The target was small ribosomal subunit protein eS6 from Methanocaldococcus jannaschii.

Target sequence: MPTAKFVVADPKTGRCYQIEADNTPLVGKKIGEVFDGKIIGLEGYKLQIRGGTDSSGFPMRPDIHGSRKVRVLLSAPPGFKPKRKGERRRKTVRGNTIAPDIVQINVKVVEYGEKSIPELLGLEGGENQEQ

Starting minibinder sequence: DEYPYFNFNEESENAKELQDFIKKNYYDMKKYAEEEYGYDLIDFKMFLTTAYNISVDKGYSPEEFLELFKDYLQQ

Structure prediction before any mutation:
Amino acid sequence: MPTAKFVVADPKTGRCYQIEADNTPLVGKKIGEVFDGKIIGLEGYKLQIRGGTDSSGFPMRPDIHGSRKVRVLLSAPPGFKPKRKGERRRKTVRGNTIAPDIVQINVKVVEYGEKSIPELLGLEGGENQEQ
Amino acid sequence: DEYPYFNFNEESENAKELQDFIKKNYYDMKKYAEEEYGYDLIDFKMFLTTAYNISVDKGYSPEEFLELFKDYLQQ
């Protein structure tokens, strides 16, 4: 399925929302790019791509260009403490460009529309997803 | 804080276990993200939600979830 789960961060309220939407309009865009929230149902909003995760669970990195998986060797601190038996830790990551197999996309609100996100999602009145 | 908002609609035993772990450890994870990496509340919540979703999809234990969360903070 071409849908992805968008994790929408709202800095004003400190809340995150999850929206399932078609990721096709974002294919080819990079971490840091701003797009019109209408494509995920947030009309009037502008959202910045902060990252994402592919169907295999590998995260995107802003410092790696392209949309391919890359293996990186981490050999020293900070962030990695090598063990003698394990030598170095090889981590698989994704480039900074949205591809069709990016199934989770992290975005942050950078411009607000007239309606609140709960209103656009139908969450008003205390009705959340399932209990 | 607003940890109950995570939209916990997954019903599997794995998902409920992760939800309970997050509820119990929310403040400690938030403090770690803020103190060790300087992330604000919204960035913390975004990383937490992402790690949770992946962990549910992959069937990760709370320990594996926590490792994934910590990896996300480093990148």
């Amino acid at each position: 399925m071409p849908t992805a789960k968008f994790v929408v961060a709202d800095p004003k309220t400190g809340r995150c929302y999850q929206i399932e939407a078609d990721n096709t309009p974002l294919v080819g865009k990079k971490i840091g790019e701003v797009f019109d929230g209408k494509i995920i149902g947030l009309e009037g909003y502008k959202l910045q791509i902060r990252g994402g995760t592919d169907s295999s669970g590998f995260p995107m990195r802003p410092d790696i260009h392209g949309s391919r998986k890359v293996r990186v060797l981490l050999s020293a601190p900070p962030g990695f403490k090598p063990k003698r038996k394990g030598e170095r830790r090889r981590k698989t990551v994704r480039g900074n460009t949205i591809a069709p197999d990016i199934v989770q996309i992290n975005v942050k609100v950078v411009e607000y529309g007239e309606k609140s996100i709960p209103e656009l999602l139908g969450l008003e009145g205390g009705e959340n997803q399932e209990q | 804080d607003e940890y109950p908002y995570f939209n916990f609609n997954e019903e599997s035993e794995n998902a409920k276990e992760l939800q309970d772990f997050i509820k119990k450890n929310y403040y400690d994870m938030k403090k770690y993200a803020e103190e060790e990496y300087g992330y604000d509340l919204i960035d913390f919540k975004m990383f937490l939600t992402t790690a949770y979703n992946i962990s549910v999809d992959k069937g990760y234990s709370p320990e594996e979830f926590l490792e994934l969360f910590k990896d996300y903070l480093q990148q």

All structures and binding changes described here were computational predictions, not experimental observations.

## Variant 1: Y5S, T49Y

The starting design served as the first template, meaning the best design so far. Its loop residue Y5 had no steady target contact, while T49 in helix 2 rested against target V7 and Q18. Y5S with T49Y was predicted to roughly preserve affinity, so the template stayed. The binder shifted, with Y49 meeting target V7 and C16, and S5 grazing target E127 and N128.

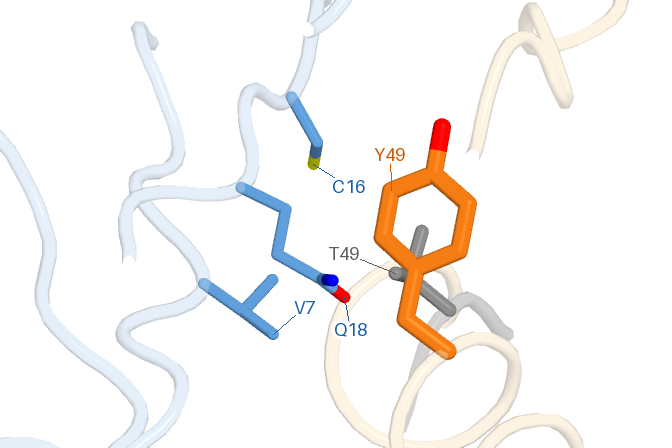
T49Y is shown beside target V7, C16 and Q18, with the old side chain gray, the new one orange and target residues blue. In every panel, a dashed line is a polar contact in that particular model; the text goes by what most predictions agree on, which may be fewer bonds.

## Variant 2: I42R, M46R, Q75E

Binder I42 lay against target A9, D10, P11, G14 and R15, and M46 against target V7, A9, R50 and N106. Binder Q75 only brushed target P59. When I42R, M46R and Q75E were applied, predicted binding weakened, and the variant was dropped. The binder could not be placed reliably. Charged arginines probably suited these two packing positions poorly, although no edit was isolated.

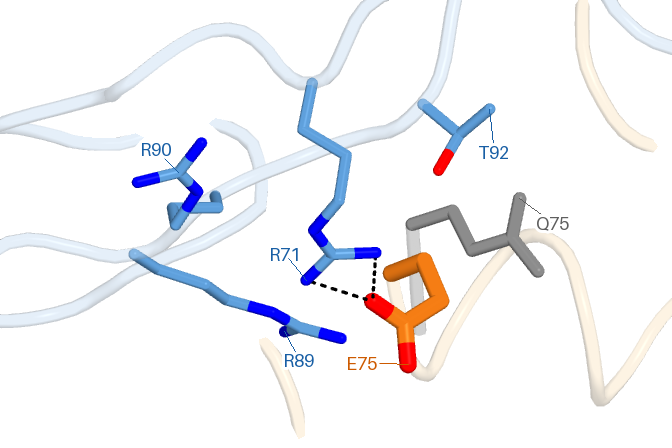
Q75E is shown with target R71, R89, R90 and T92, the old binder overlaid on the new pose.

## Variant 3: E2D

Binder E2 sat in a loop without a steady target partner. Given E2D, the variant was expected to roughly equal the template in binding, and it was not kept. D2 retained the negative charge and only grazed target G14. A new salt bridge between binder D40 and target K108 came with losses elsewhere.

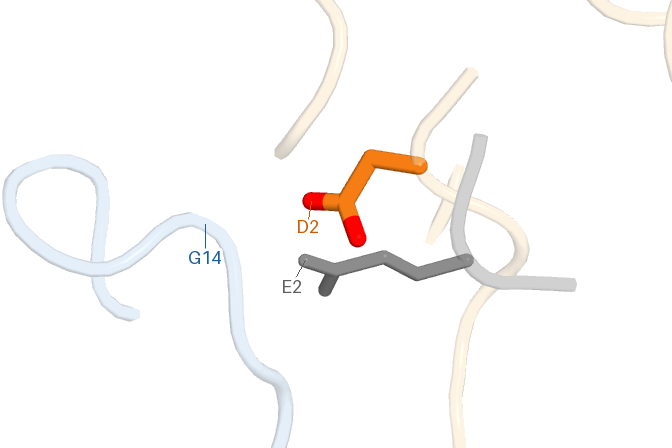
E2D is shown with target G14, the old binder overlaid on the new pose.

## Variant 4: I42Y

This edit changed only the binder isoleucine that covered the target patch from A9 to R15. With I42Y, the binder was expected to bind less tightly than the template, which was retained. No dependable pose emerged. The larger, more polar tyrosine may have fitted badly where a compact aliphatic side chain had sat.

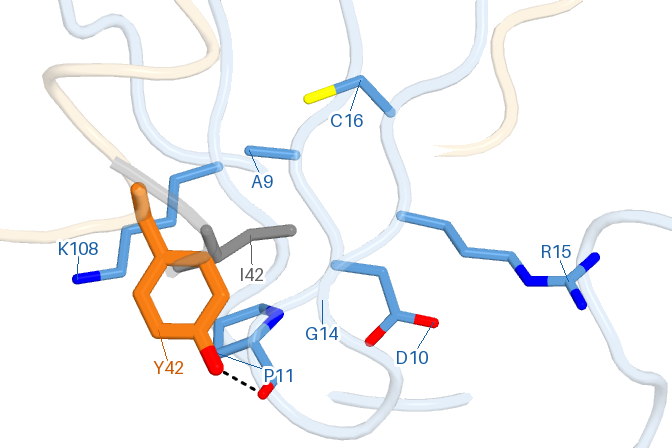
I42Y is shown among target A9, D10, P11, G14 and R15.

## Variant 5: T49Y

Binder T49, which touched target V7 and Q18, was now edited alone. Compared with the template, T49Y was predicted to leave affinity about the same, and it was not adopted. The pose was uncertain, so contacts could not explain the apparent tolerance.

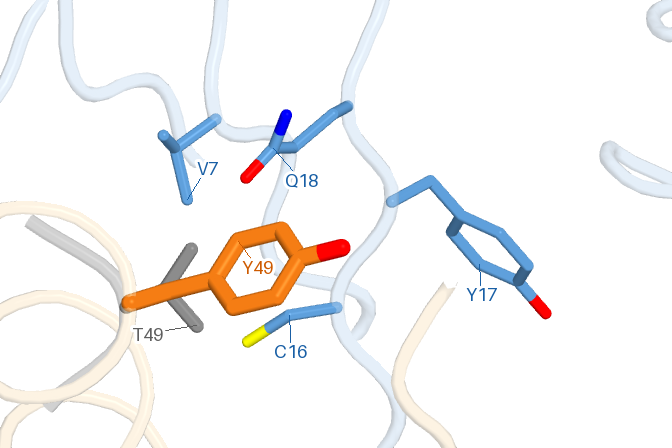
T49Y is shown with target V7, C16, Y17 and Q18.

## Variant 6: N7Y

Binder loop residue N7 leaned on target Q129. When N7Y was applied, modelled binding persisted essentially unchanged, and the template stayed. In a shifted pose, Y7 hydrogen-bonded to target R15 and, through its backbone, Q18, and touched target Y17, L123 and E130. Binder I42 meanwhile lost target D10, G14 and R15, which may have cancelled those gains.

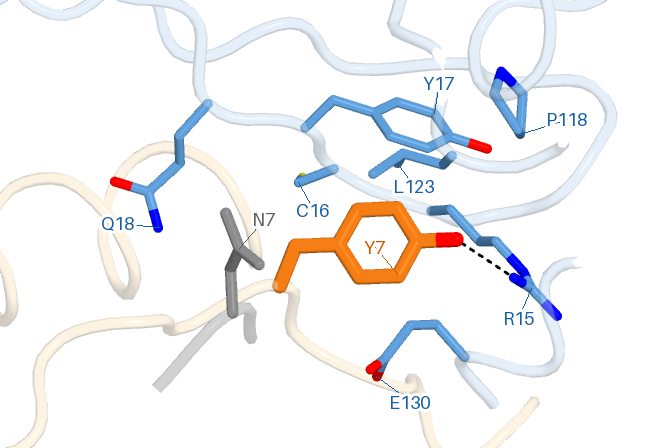
N7Y is shown with target R15, Y17, Q18, L123 and E130.

## Variant 7: E2N, I42K, Q74L

Binder E2 had no steady partner, I42 covered the patch around target A9, and Q74 in helix 3 touched target G79. Given E2N, I42K and Q74L, the variant was expected to fall short of the template in binding and was discarded. Its placement was unreliable. Charge at binder position 42 was a plausible cause, though the other edits could have contributed.

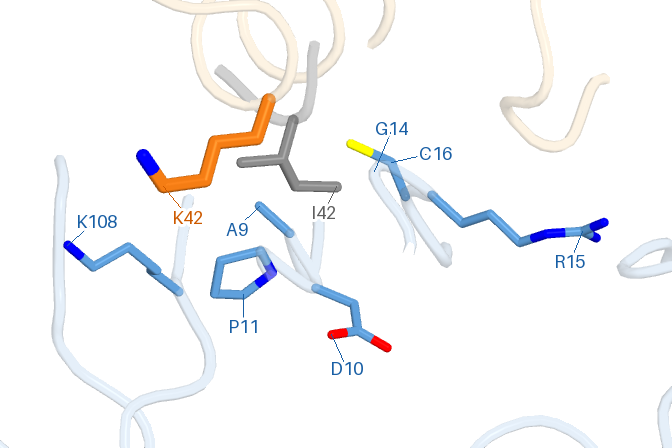
I42K is shown among target A9, D10, P11, G14 and R15.

## Variant 8: N7Y, I42Y, Q74S

In the template, N7 touched target Q129, I42 the target's A9 patch, and Q74 target G79. With N7Y, I42Y and Q74S, the binder was expected to bind less tightly, so none was kept. There was no trustworthy pose to inspect. I42Y was the likeliest cause, since it had lowered predicted affinity alone and N7Y had not.

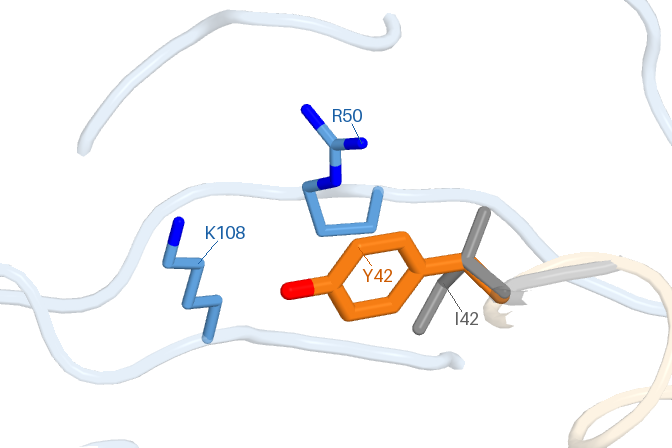
I42Y is shown with target R50 and K108, the old binder overlaid on the new pose.

## Variant 9: P4K

Binder P4 lay in the N-terminal loop without steady target contact. P4K was predicted to enhance affinity, and this variant became the template. K4 found no steady partner either. Elsewhere, binder Y32 settled against target P78 and G79 and hydrogen-bonded to the P78 backbone, while binder N7 and Q74 lost their contacts. Any benefit was presumably indirect, perhaps from freeing the loop of a rigid proline.

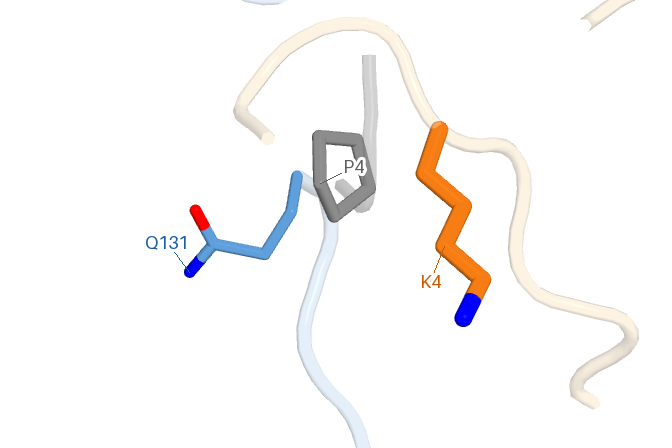
P4K is shown with target Q131.

## Variant 10: Y37F

Binder Y37 in helix 1 skimmed target P77 and P78. When Y37F was applied, predicted binding held about level, and the template was retained. F37 lay against target P77, and binder D40 gained a salt bridge to target K108. The tyrosine hydroxyl apparently mattered little beside these prolines.

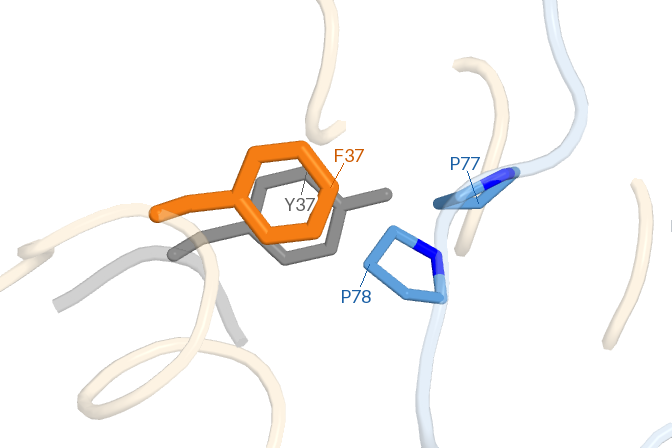
Y37F is shown with target P77 and P78.

## Variant 11: Y32V, N53H

Binder Y32 lay along target P78, G79 and F80, while binder N53 hydrogen-bonded to target Q18 and Q104. Given Y32V and N53H, the variant was expected to trail the template in binding and was set aside. V32 reached only target F80, H53 merely grazed target Q18, and binder T49 lost its packing. Valine was probably too short to span the target loop, and histidine may not have matched the amide's bonding geometry. Either could have caused the decline.

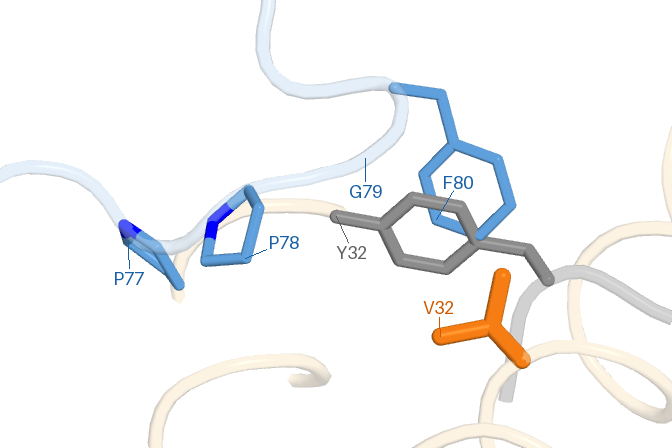
Y32V is shown with target P77, P78, G79 and F80.

## Variant 12: I54M, K70I

Binder I54 in helix 2 touched target T53, and K70 in helix 3 touched target P77. With I54M and K70I, the binder was expected to bind more tightly, and both joined P4K in the template. M54 rested on target G57, while I70 met both target P77 and F80. Isoleucine plausibly suited that nonpolar loop better than lysine, and flexible methionine may have fitted closely against the glycine. Their contributions were not separated.

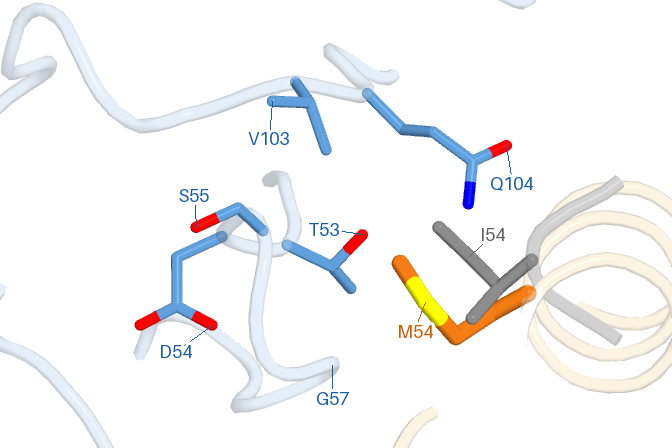
I54M is shown with target T53, D54, S55, G57, V103 and Q104.

## Variant 13: F6M, N14Q, D57F

Binder F6 in the loop, N14 in helix 1 and D57 in helix 2 all lacked steady target contacts. Together, F6M, N14Q and D57F were predicted to raise affinity above the template's, and all were carried forward. M6 only brushed target Q18, F57 only brushed target S55, and Q14 had no steady partner. These contacts did not explain the gain.

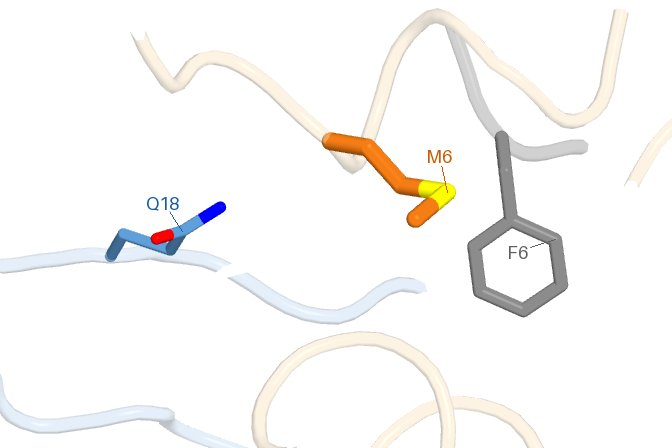
F6M is shown with target Q18, the old binder overlaid on the new pose.

## Variant 14: I42L, E63T

Binder I42 still covered the target's A9 patch, and E63 in helix 3 grazed target K83. When I42L and E63T were applied, computed binding hardly changed, and the template stayed. L42 kept target A9, P11, G14 and R15, while T63 had no steady contact. The binder's N-terminal loop gained contacts, but its D43 and M46 lost target R50. Leucine probably served because it resembled isoleucine in size and hydrophobicity.

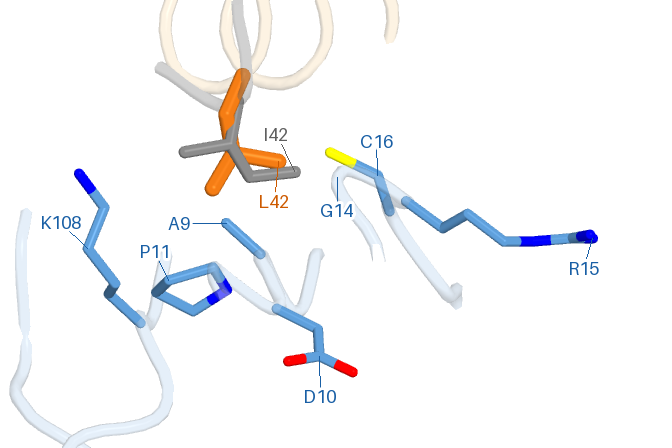
I42L is shown among target A9, D10, P11, G14 and R15.

## Variant 15: F47I

Binder F47 in helix 2 made only glancing contact with target N106. Given F47I, the variant was expected to roughly match the template in binding and was not adopted. I47 touched the same residue just as lightly, suggesting that the interface did not need an aromatic ring there.

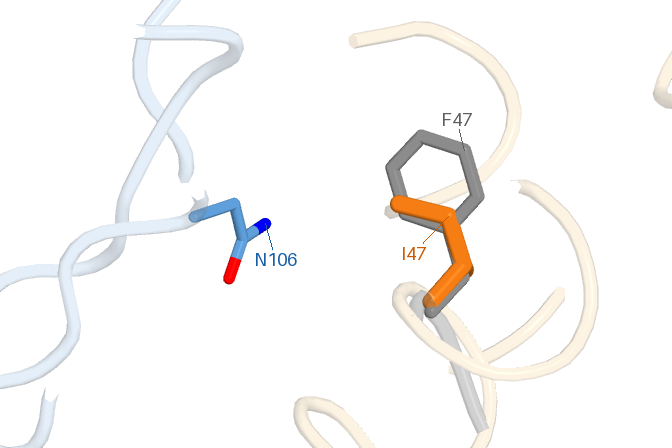
F47I is shown with target N106.

## Variant 16: T49I, M54F

Binder T49 sat against target V7 and Q18, and M54 against target G57. With T49I and M54F, the binder was expected to bind less tightly, so the template was retained. I49 added target C16 and Q131, and F54 added target S56. However, binder T50 lost its packing against target N106, as did binder K58 against target S56. The bulkier pair may have displaced useful neighbours, although size at position 49 alone seemed an unlikely cause, since tyrosine had been tolerated earlier.

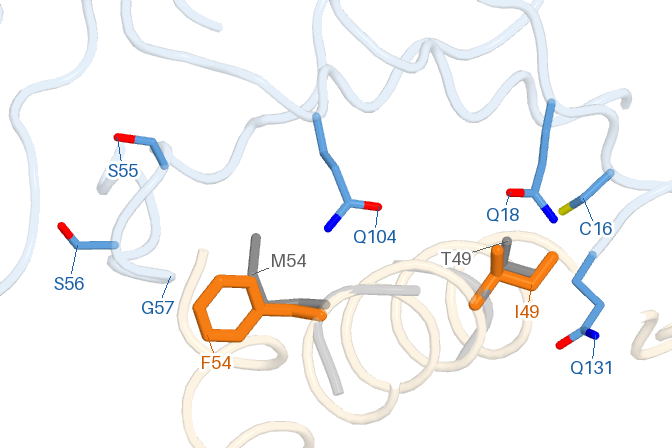
T49I and M54F are shown with target C16, Q18, S56, G57 and Q131.

## Variant 17: K58H, E67G

Binder K58 leaned on target S56, and E67 in helix 3 formed salt bridges with target R89 and K91. When K58H and E67G were applied, predicted binding weakened greatly, and the variant was dropped. H58 hydrogen-bonded to the backbone of target S55 and S56, but G67 lost the salt bridges and only grazed target R89. Binder I42 and M46 also lost some packing. Removing the charge pairing, along with glycine's tendency to loosen helices, was the likely cause, though neither edit was tested alone.

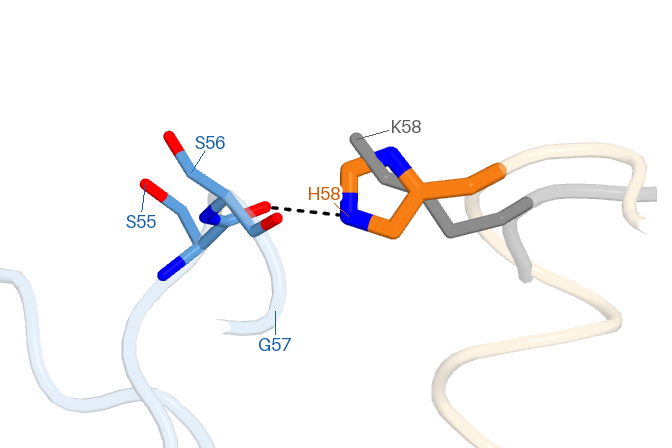
K58H is shown with target S55, S56 and G57.

## The final design

The best design was variant 13, carrying P4K, F6M, N14Q, I54M, D57F and K70I. It was predicted to bind far better than the starting design, with moderate confidence in the modelled interface.

Final sequence: DEYKYMNFNEESEQAKELQDFIKKNYYDMKKYAEEEYGYDLIDFKMFLTTAYNMSVFKGYSPEEFLELFIDYLQQ

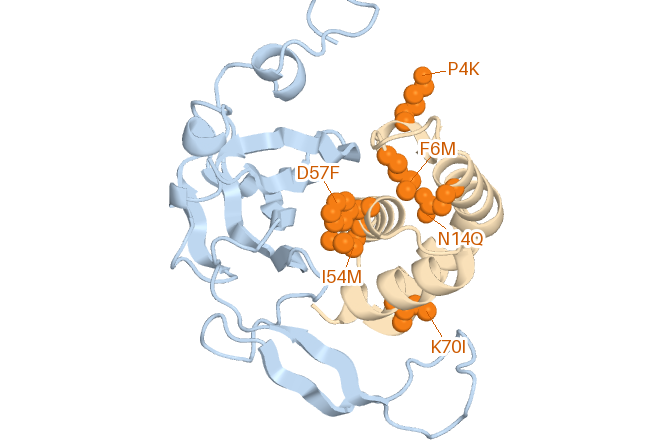
The final complex is shown with the target pale blue, the binder pale orange and side chains that differ from the start as orange spheres.

The predictions favored a binder whose helix 2 laid nonpolar side chains against the target's strands. Binder position 42 did best with isoleucine or leucine over target A9, P11, G14 and R15, beside binder M46 on target A9, R50 and N106. Polar binder residues flanked them: D43 paired with target R50 and K108, T50 hydrogen-bonded to target Q104 and N106, and N53 to target Q18 and Q104. D43 and T50 were never edited, so their value was inferred from structure alone.

Beyond that helix, the favored design covered the target's P77 to F80 loop with aromatic Y32 and aliphatic L66 and I70, and met target R89 and K91 with acidic E67 and D71. Binder M54 and Y72 engaged the target loop around G57.

The predictions disfavored tyrosine at binder position 42. Combined edits also argued, less directly, against positive charge at 42 or 46, shrinking Y32 while replacing N53, pairing I49 with F54, and giving up the acid at 67. Added contacts generally brought no predicted benefit when established ones along helix 2 were lost in exchange.